# Reading a three-helix binder against a DUF2007 domain-containing protein

The target surface in this walk-through has two sides. One is formed by helices and is largely nonpolar, with a fringe of acidic side chains. The other is a strand carrying more acidic residues, which runs into a loop displaying two aromatic rings. The binder is a minibinder of 73 residues folded as three helices, and it lies across both sides. The target is a DUF2007 domain-containing protein from Pseudomonadota, and "DUF" marks a domain of unknown function.

Every structure and every outcome here is computed by a prediction model; no experiment has tested any of them.

Target sequence: MKRIYSEPNPIFIYQIKELLEEKGIASIIKNEHLSGGVGELPPTEVWPELWVVDKDDIAPAKRVVDEFMLSIKANPQTWKCIGCGEEIEGQFNICWSCGQESTSK

Starting binder sequence: QSELKMQLRSGLQFLWVRFKAMGDKATDKEVDKRVDKMIRQIAKIEPMSDKEIKRAQRIYKKVLKDFLKKRRQ

Computed backbone of the complex, before any changes:
């Protein structure tokens, strides 16, 4: 087994594991419950980790993670919701926090 | 509570990336299914009331369906 990804936010770990399963790549999560800090980022040593079981799957699994992370980071521009003040990613025309539609025309 | 907001935002970003990659296979029915599953996964990490779950599901479906609609145009 080899660790291919570590992330303090467990939803990313769960979702990447699901992607790997769709591609037939066996994986396990370590430290799933050790990183539950109260409102602050935990030390990196206790972050949830994603481990690939088969050494032949390491390279394909890393490509899956890299492609996903690149897609997340490619946010072009944000807008501020007039209903709740949240900064909303530019690909969305509806506020995910309160449901208010963008008023830009 | 800020933890819940971060989890919900992160889940939405993940679903957006997945639907972007799905192309023509990204349907409104697929949005309903994956949003419901993702919100239930978040609820295992952060306590959510039934009202919070239903509200998050409704809003996230609206956001993603709007994205798909505009992409088709």
């Amino acid at each position: 087994m080899k660790r291919i990804y570590s992330e303090p936010n467990p939803i990313f770990i769960y979702q990447i594991k699901e992607l790997l399963e769709e591609k037939g790549i066996a994986s396990i999560i370590k430290n799933e419950h050790l990183s539950g800090g109260v409102g602050e980022l935990p030390p990196t040593e206790v972050w949830p980790e994603l481990w690939v079981v088969d050494k032949d799957d390491i390279a394909p699994a890393k490509r899956v993670v890299d492609e996903f992370m690149l897609s997340i980071k490619a946010n072009p521009q944000t807008w501020k919701c007039i209903g709740c003040g949240e900064e909303i990613e530019g690909q969305f025309n509806i506020c995910w926090s309160c449901g208010q539609e963008s008023t830009s025309k | 509570q800020s933890e819940l907001k971060m989890q919900l935002r992160s889940g939405l970003q993940f679903l957006w990336v997945r639907f972007k990659a799905m192309g023509d296979k990204a349907t409104d029915k697929e949005v309903d299914k994956r949003v419901d599953k993702m919100i239930r996964q978040i609820a295992k990490i952060e306590p959510m009331s039934d009202k919070e779950i239903k509200r998050a599901q409704r809003i996230y479906k609206k956001v993603l369906k709007d994205f798909l609609k505009k992409r088709r145009q």

On the target's helical side, P10, I11, F12, Y14 and Q15 lie on one helix with E18 and E22 further along it, while F68, S71 and I72 come from another. On the other side, E86, E87 and E89 sit on the strand, and Q91, F92, N93, I94, W96 and S97 follow in the loop. Binder helix 1 runs between the two sides, helix 2 covers the target's first helix, and helix 3 covers the loop.

Each trial changes the parent, the best design so far. Substitutions are carried forward only when the new design comes out ahead.

## The rim: E22, I72 and I94

Trial 1 makes the substitution R34K on binder helix 2. It is predicted to be neutral, so the parent keeps R34. The arginine forms a salt bridge with target E22, and the lysine forms one too. A hydrogen bond between binder Q7 and target N9 disappears elsewhere, without visible cost. The likely reason for the tie is that both side chains put a positive charge opposite an acidic one.

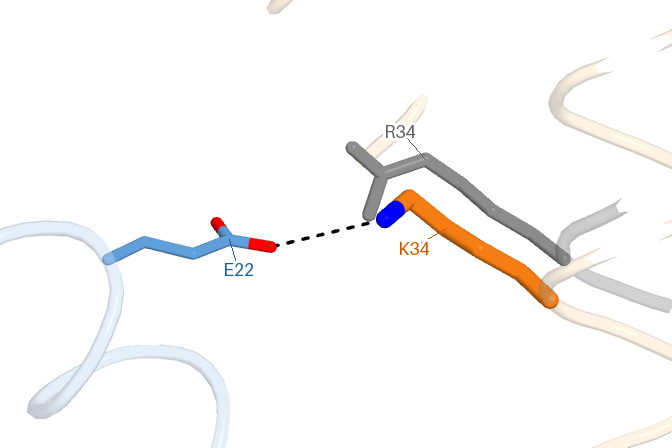
R34K on the binder, with the old side chain in gray, the new one in orange and target E22 in blue. Dashes in these pictures mark polar contacts in a single prediction; the text goes by what most predictions agree on, which may be fewer bonds.

Trial 2 combines Q13I on helix 1 with K70Q on helix 3. The pair is predicted to be beneficial, and both substitutions enter the parent. Q13 hydrogen-bonds to target E89 and Q91; I13 gives that up and rests against target I72 instead. At the other end of the interface, K70 only lies against target N93, whereas Q70 also hydrogen-bonds to it. A nonpolar side chain beside I72 and a new polar contact at N93 are both plausible sources of the gain, but the trial cannot separate them.

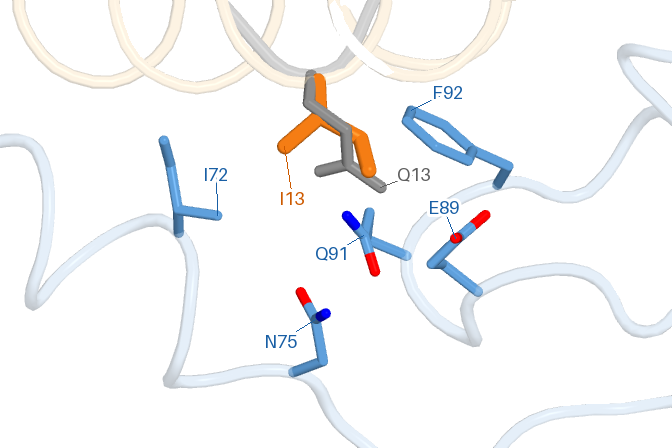
Q13I on the binder, with target I72, N75, E89, Q91 and F92.

Trial 3 tests K62E on helix 3, and the prediction is neutral; K62 stays. The lysine lies along target I94 and hydrogen-bonds to the backbone of target G99. The glutamate loses that hydrogen bond and makes only slight contact with I94. Since so much contact vanishes without a predicted penalty, the lysine's interactions at this edge probably contribute little.

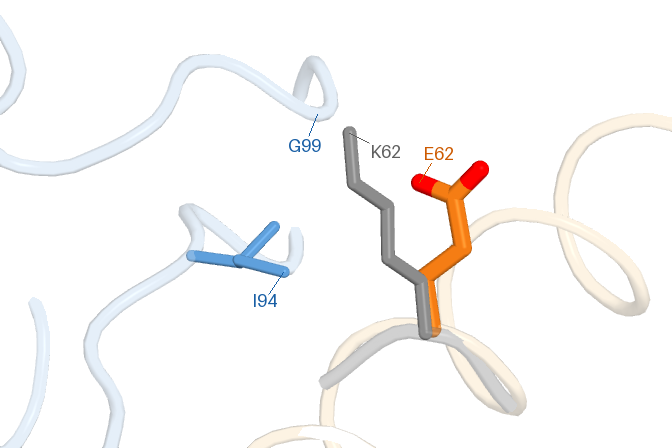
K62E on the binder, with target I94 and G99.

## The target's first helix: P10 to E18

Trial 4 introduces Q41L on helix 2. It comes out level with the parent in the prediction, and Q41 is retained. The glutamine touches target Y14 and hydrogen-bonds to target Q15 and E18. The leucine exchanges those hydrogen bonds for nonpolar contact with I11, Y14 and Q15. Nearby, binder R34 loses its salt bridge with target E22. A fair inference is that the added nonpolar contact roughly pays for the lost polar ones.

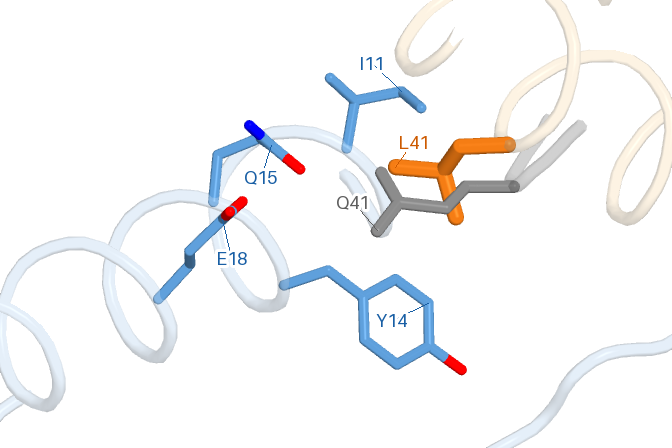
Q41L on the binder, with target I11, Y14, Q15 and E18.

Trial 5 joins three substitutions: L12Y on helix 1, with I42V and I45H on helix 2. Together they are predicted to be strongly deleterious, and none is kept. Yet most contacts survive. Y12 still covers target F92 and W96 and adds a hydrogen bond to E89; V42 still meets I11; H45 still meets P10 and Y14 and hydrogen-bonds to Y14. The one listed loss is binder V63's contact with W96. These contacts do not explain so large a drop, nor do they show which substitution is responsible.

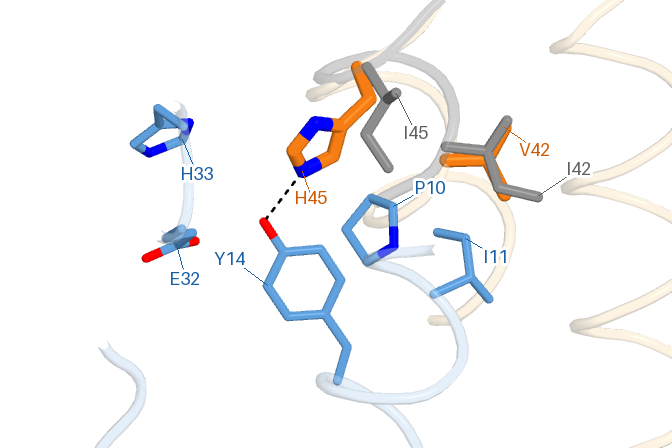
I45H and I42V on the binder, with target P10, I11, Y14, E32 and H33.

Trial 6 places L15F on helix 1. It is predicted to be deleterious, and the parent keeps L15. Both the leucine and the phenylalanine make only marginal contact with target Q15, so the interface offers no explanation. The larger ring may instead disturb packing within the binder, though that is only a possibility.

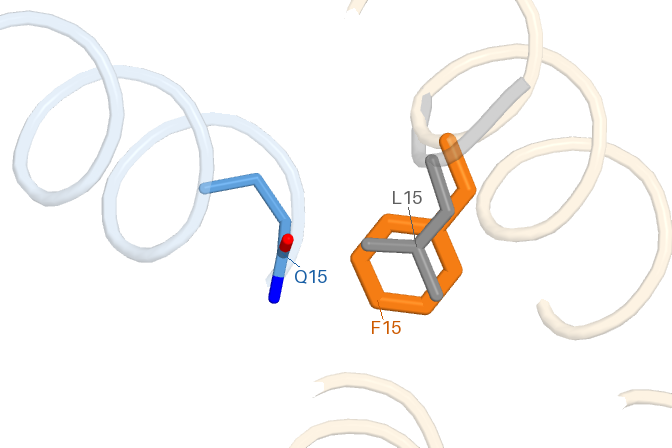
L15F on the binder, with target Q15.

Trial 7 makes the single substitution F14I on helix 1. It comes out ahead in the prediction, and I14 joins the parent. F14 sits against target Q15, I16 and F68. I14 lets go of I16 but keeps Q15 and F68 and reaches I11 and F12. Around it, binder L8 gains contact with W96, R9 with E89 and M38 with Q15, while Y60 loses W96. The smaller, still nonpolar side chain probably fits this part of the helical surface better than the ring does.

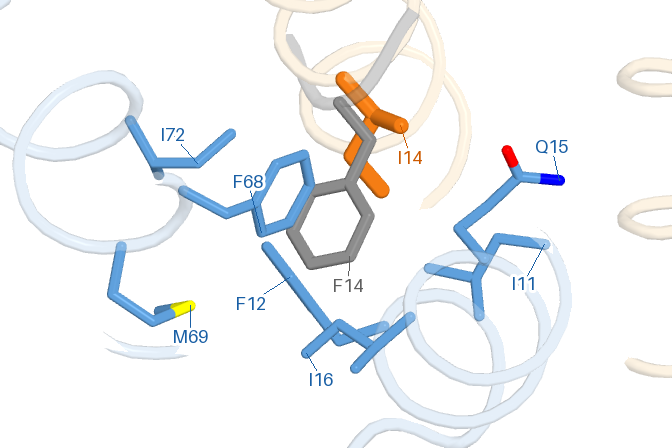
F14I on the binder, with target I11, F12, Q15, I16, F68, M69 and I72.

## The strand and the aromatic loop: E86 to W96

Trial 8 brings together L12V and W16H on helix 1 and K62A on helix 3. The set is predicted to be beneficial, and all three substitutions are carried forward. V12 is smaller than leucine but still covers target F92 and W96. H16 keeps W16's contact with Q91 and F92 and adds a hydrogen bond to Q91. A62 gives up most of the lysine's contact with I94. In addition, binder R9 gains a hydrogen bond to the backbone of target E87, and F67 now touches Q91, while K5 loses W96. The histidine's added polar contact may help, but no trial isolates it from its two companions.

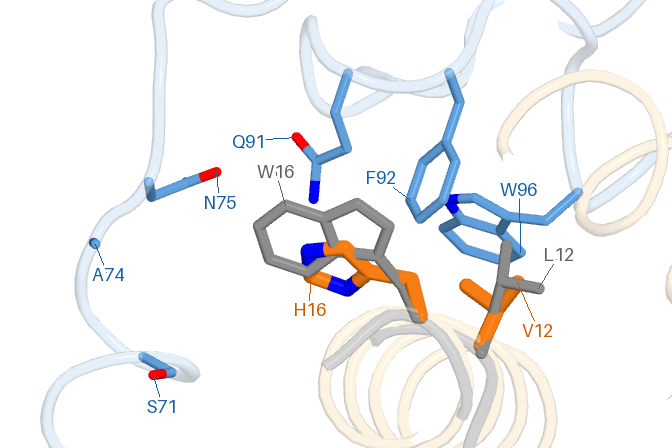
W16H and L12V on the binder, with target S71, A74, N75, Q91, F92 and W96.

Trial 9 changes one residue on helix 1, R9Y. This is predicted to be strongly deleterious, and R9 remains. In the parent, R9 forms salt bridges with target E86 and E89, hydrogen-bonds to the backbone of E87 and lies against W96. Y9 still covers W96 and hydrogen-bonds to E89, but both salt bridges are gone. New contacts from binder I13 to F92 and from D66 to N93 do not make up the difference. The probable reason is the loss of a positive charge facing two glutamates.

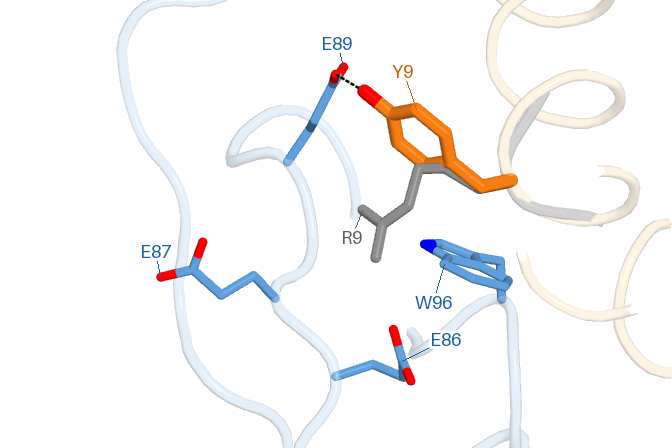
R9Y on the binder, with target E86, E87, E89 and W96.

Trial 10 combines Q7L and H16W on helix 1 with Q41L on helix 2. The combination comes out behind in the prediction, so Q7, H16 and Q41 all stay. Each substitution removes hydrogen bonding: Q7 to target N9, H16 to Q91, and Q41 to Q15 and E18. In return, L7 reaches I11, W16 still covers Q91 and F92, and L41 meets I11 and Y14. Losing three polar side chains at once may be the problem. Q41L alone was neutral in an earlier parent, but the shares of the three remain unresolved.

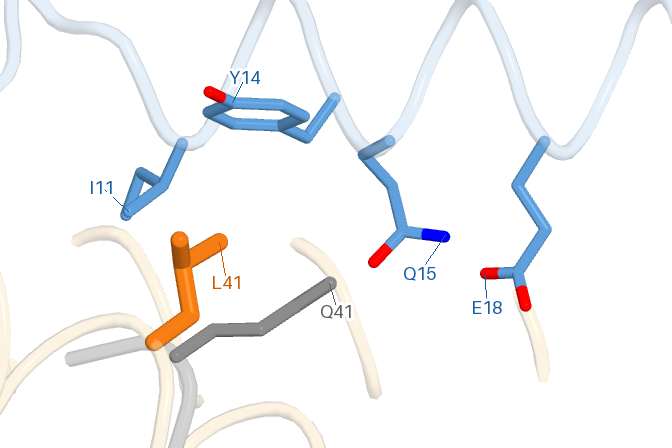
Q41L on the binder, with target I11, Y14, Q15 and E18.

## The charged positions and their neighbors

Trial 11 pairs R18I on helix 1 with R34V on helix 2. The result is predicted to be strongly deleterious, and both arginines stay. R18 forms salt bridges with target E18 and E22 and hydrogen-bonds to Q15; I18 retains only contact with Q15. R34 has its own salt bridge with E22, while V34 has no lasting target contact. Removing two positive charges from beside two acidic residues is the likely cause. The lysine at position 34 in Trial 1, which kept its charge, cost nothing in the prediction.

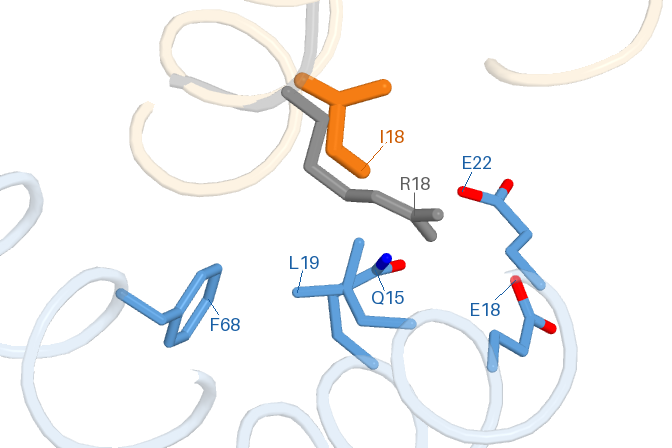
R18I on the binder, with target Q15, E18, L19, E22 and F68.

Trial 12 joins R9K and S10D, neighbors on helix 1. The pair is predicted to be strongly deleterious, and neither is adopted. In the parent, R9 holds its network with E86, E87, E89 and W96, and S10 touches F12. For the variant, the model does not settle on a trustworthy placement, so its new contacts cannot be read. K9 keeps the positive charge, whereas D10 adds a negative one near a target surface rich in acidic residues. That makes the aspartate a reasonable suspect, but not an isolated one.

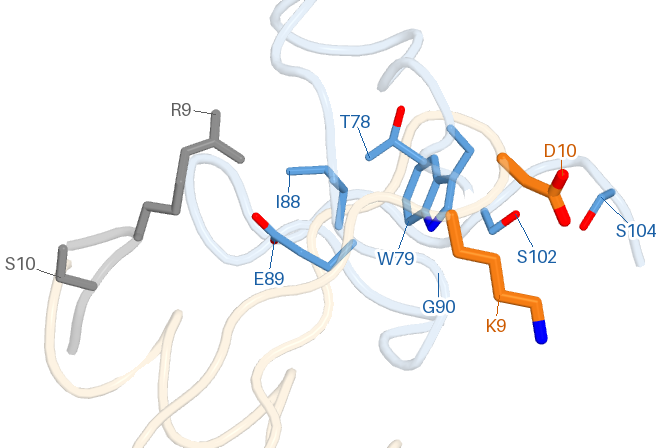
R9K and S10D laid onto the earlier design's pose, with target T78, W79, I88, E89, G90, S102 and S104.

Trial 13 tests F67Y on helix 3. The prediction is neutral, and F67 is kept. Both rings lie against target Q91, with no other change in contact. The added hydroxyl group apparently neither helps nor harms here.

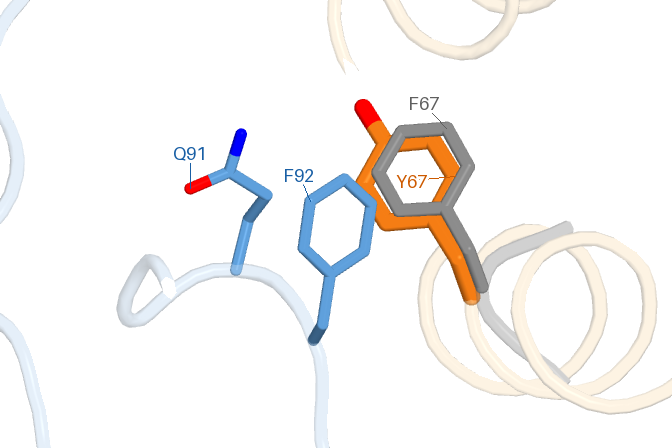
F67Y on the binder, with target Q91 and F92.

Trial 14 returns to helix 1 with R18A alone. It is predicted to be deleterious, and R18 stays. A18 barely reaches target Q15, and the salt bridges with E18 and E22 are lost. Binder R34 picks up a salt bridge with E18, but Q41 loses its hydrogen bonds to Q15 and E18, and M38 loses contact with Q15. Because this is a single substitution, it ties the predicted loss to position 18, probably through the missing positive charge.

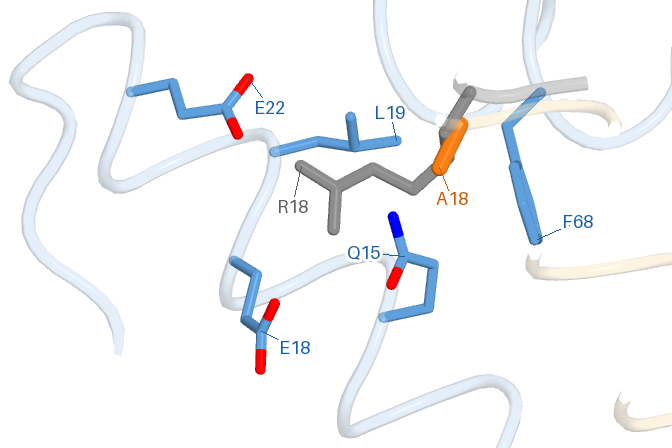
R18A on the binder, with target Q15, E18, L19, E22 and F68.

## From F12 across to the loop

Trial 15 makes S10V on helix 1. It is predicted to be neutral, and the serine remains. Both side chains rest against target F12, although binder I14 loses its contact with I11 in the variant. A small nonpolar side chain appears to be as acceptable beside F12 as a small polar one.

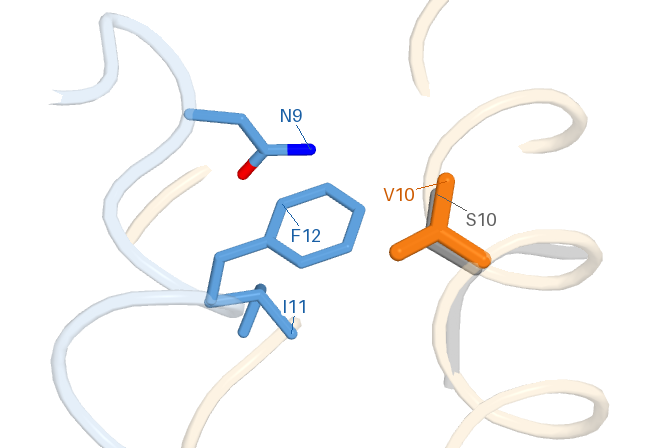
S10V on the binder, with target N9, I11 and F12.

Trial 16 combines V12Y and I13W on helix 1 with R55Q on helix 3. The set is predicted to be strongly deleterious, and the parent is unchanged. Y12 still covers F92 and W96. W13, however, leaves I72 and E89 for P76, and Q55 loses the hydrogen bond that R55 makes to the backbone of target S97. The bulkier tryptophan may no longer fit beside I72, but the trial cannot divide the loss among its three substitutions.

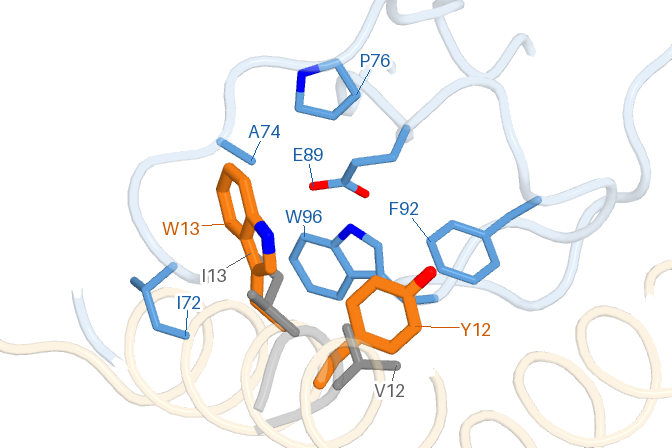
I13W and V12Y on the binder, with target I72, A74, P76, E89, F92 and W96.

## The complete interface

The best design is therefore the parent that emerged from Trial 8. It carries L12V, Q13I, F14I, W16H, K62A and K70Q, and it is predicted to be far better than the starting design.

Final binder sequence: QSELKMQLRSGVIILHVRFKAMGDKATDKEVDKRVDKMIRQIAKIEPMSDKEIKRAQRIYKAVLKDFLKQRRQ

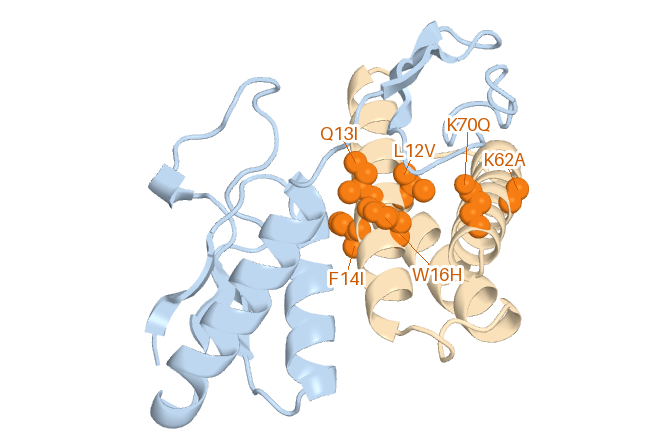
The whole final complex, with the target in pale blue, the binder in pale orange and the side chains that differ from the start as orange spheres.

## What this target wants from a binder

The predictions favor positive charge at the acidic sites. Arginine at binder position 9 serves E86 and E89, and replacing it with tyrosine is costly; lysine there was tried only alongside S10D, so its own effect is open. Arginine at 18 serves E18 and E22, and alanine falls behind. At 34, arginine and lysine are equivalent opposite E22, while valine appears only in a poor pair.

Between the charges, the predictions favor compact nonpolar side chains. Isoleucine at 14 outperforms phenylalanine against I11, F12 and F68. Isoleucine at 13 and valine at 12 belong to favored sets, facing I72 and the F92 and W96 rings respectively. Tyrosine at 12 and tryptophan at 13 occur only in strongly disfavored sets, so they are best avoided, with the caution that neither was tested alone. Leucine at 15 is worth keeping even though it hardly meets the target.

Toward the loop, histidine at 16 and glutamine at 70 add hydrogen bonds to Q91 and N93 within favored sets, though their separate value is unknown. Arginine at 55, which reaches S97, is best retained for now, since its only replacement came in a poor set.

Other positions look more forgiving: serine or valine at 10, phenylalanine or tyrosine at 67, and, in an earlier parent, glutamine or leucine at 41. Position 62 tolerates the loss of its lysine contacts. The broad lesson is to match the acidic residues with positive charge, fill the nonpolar stretch without excess bulk, and judge a substitution by more than its number of contacts.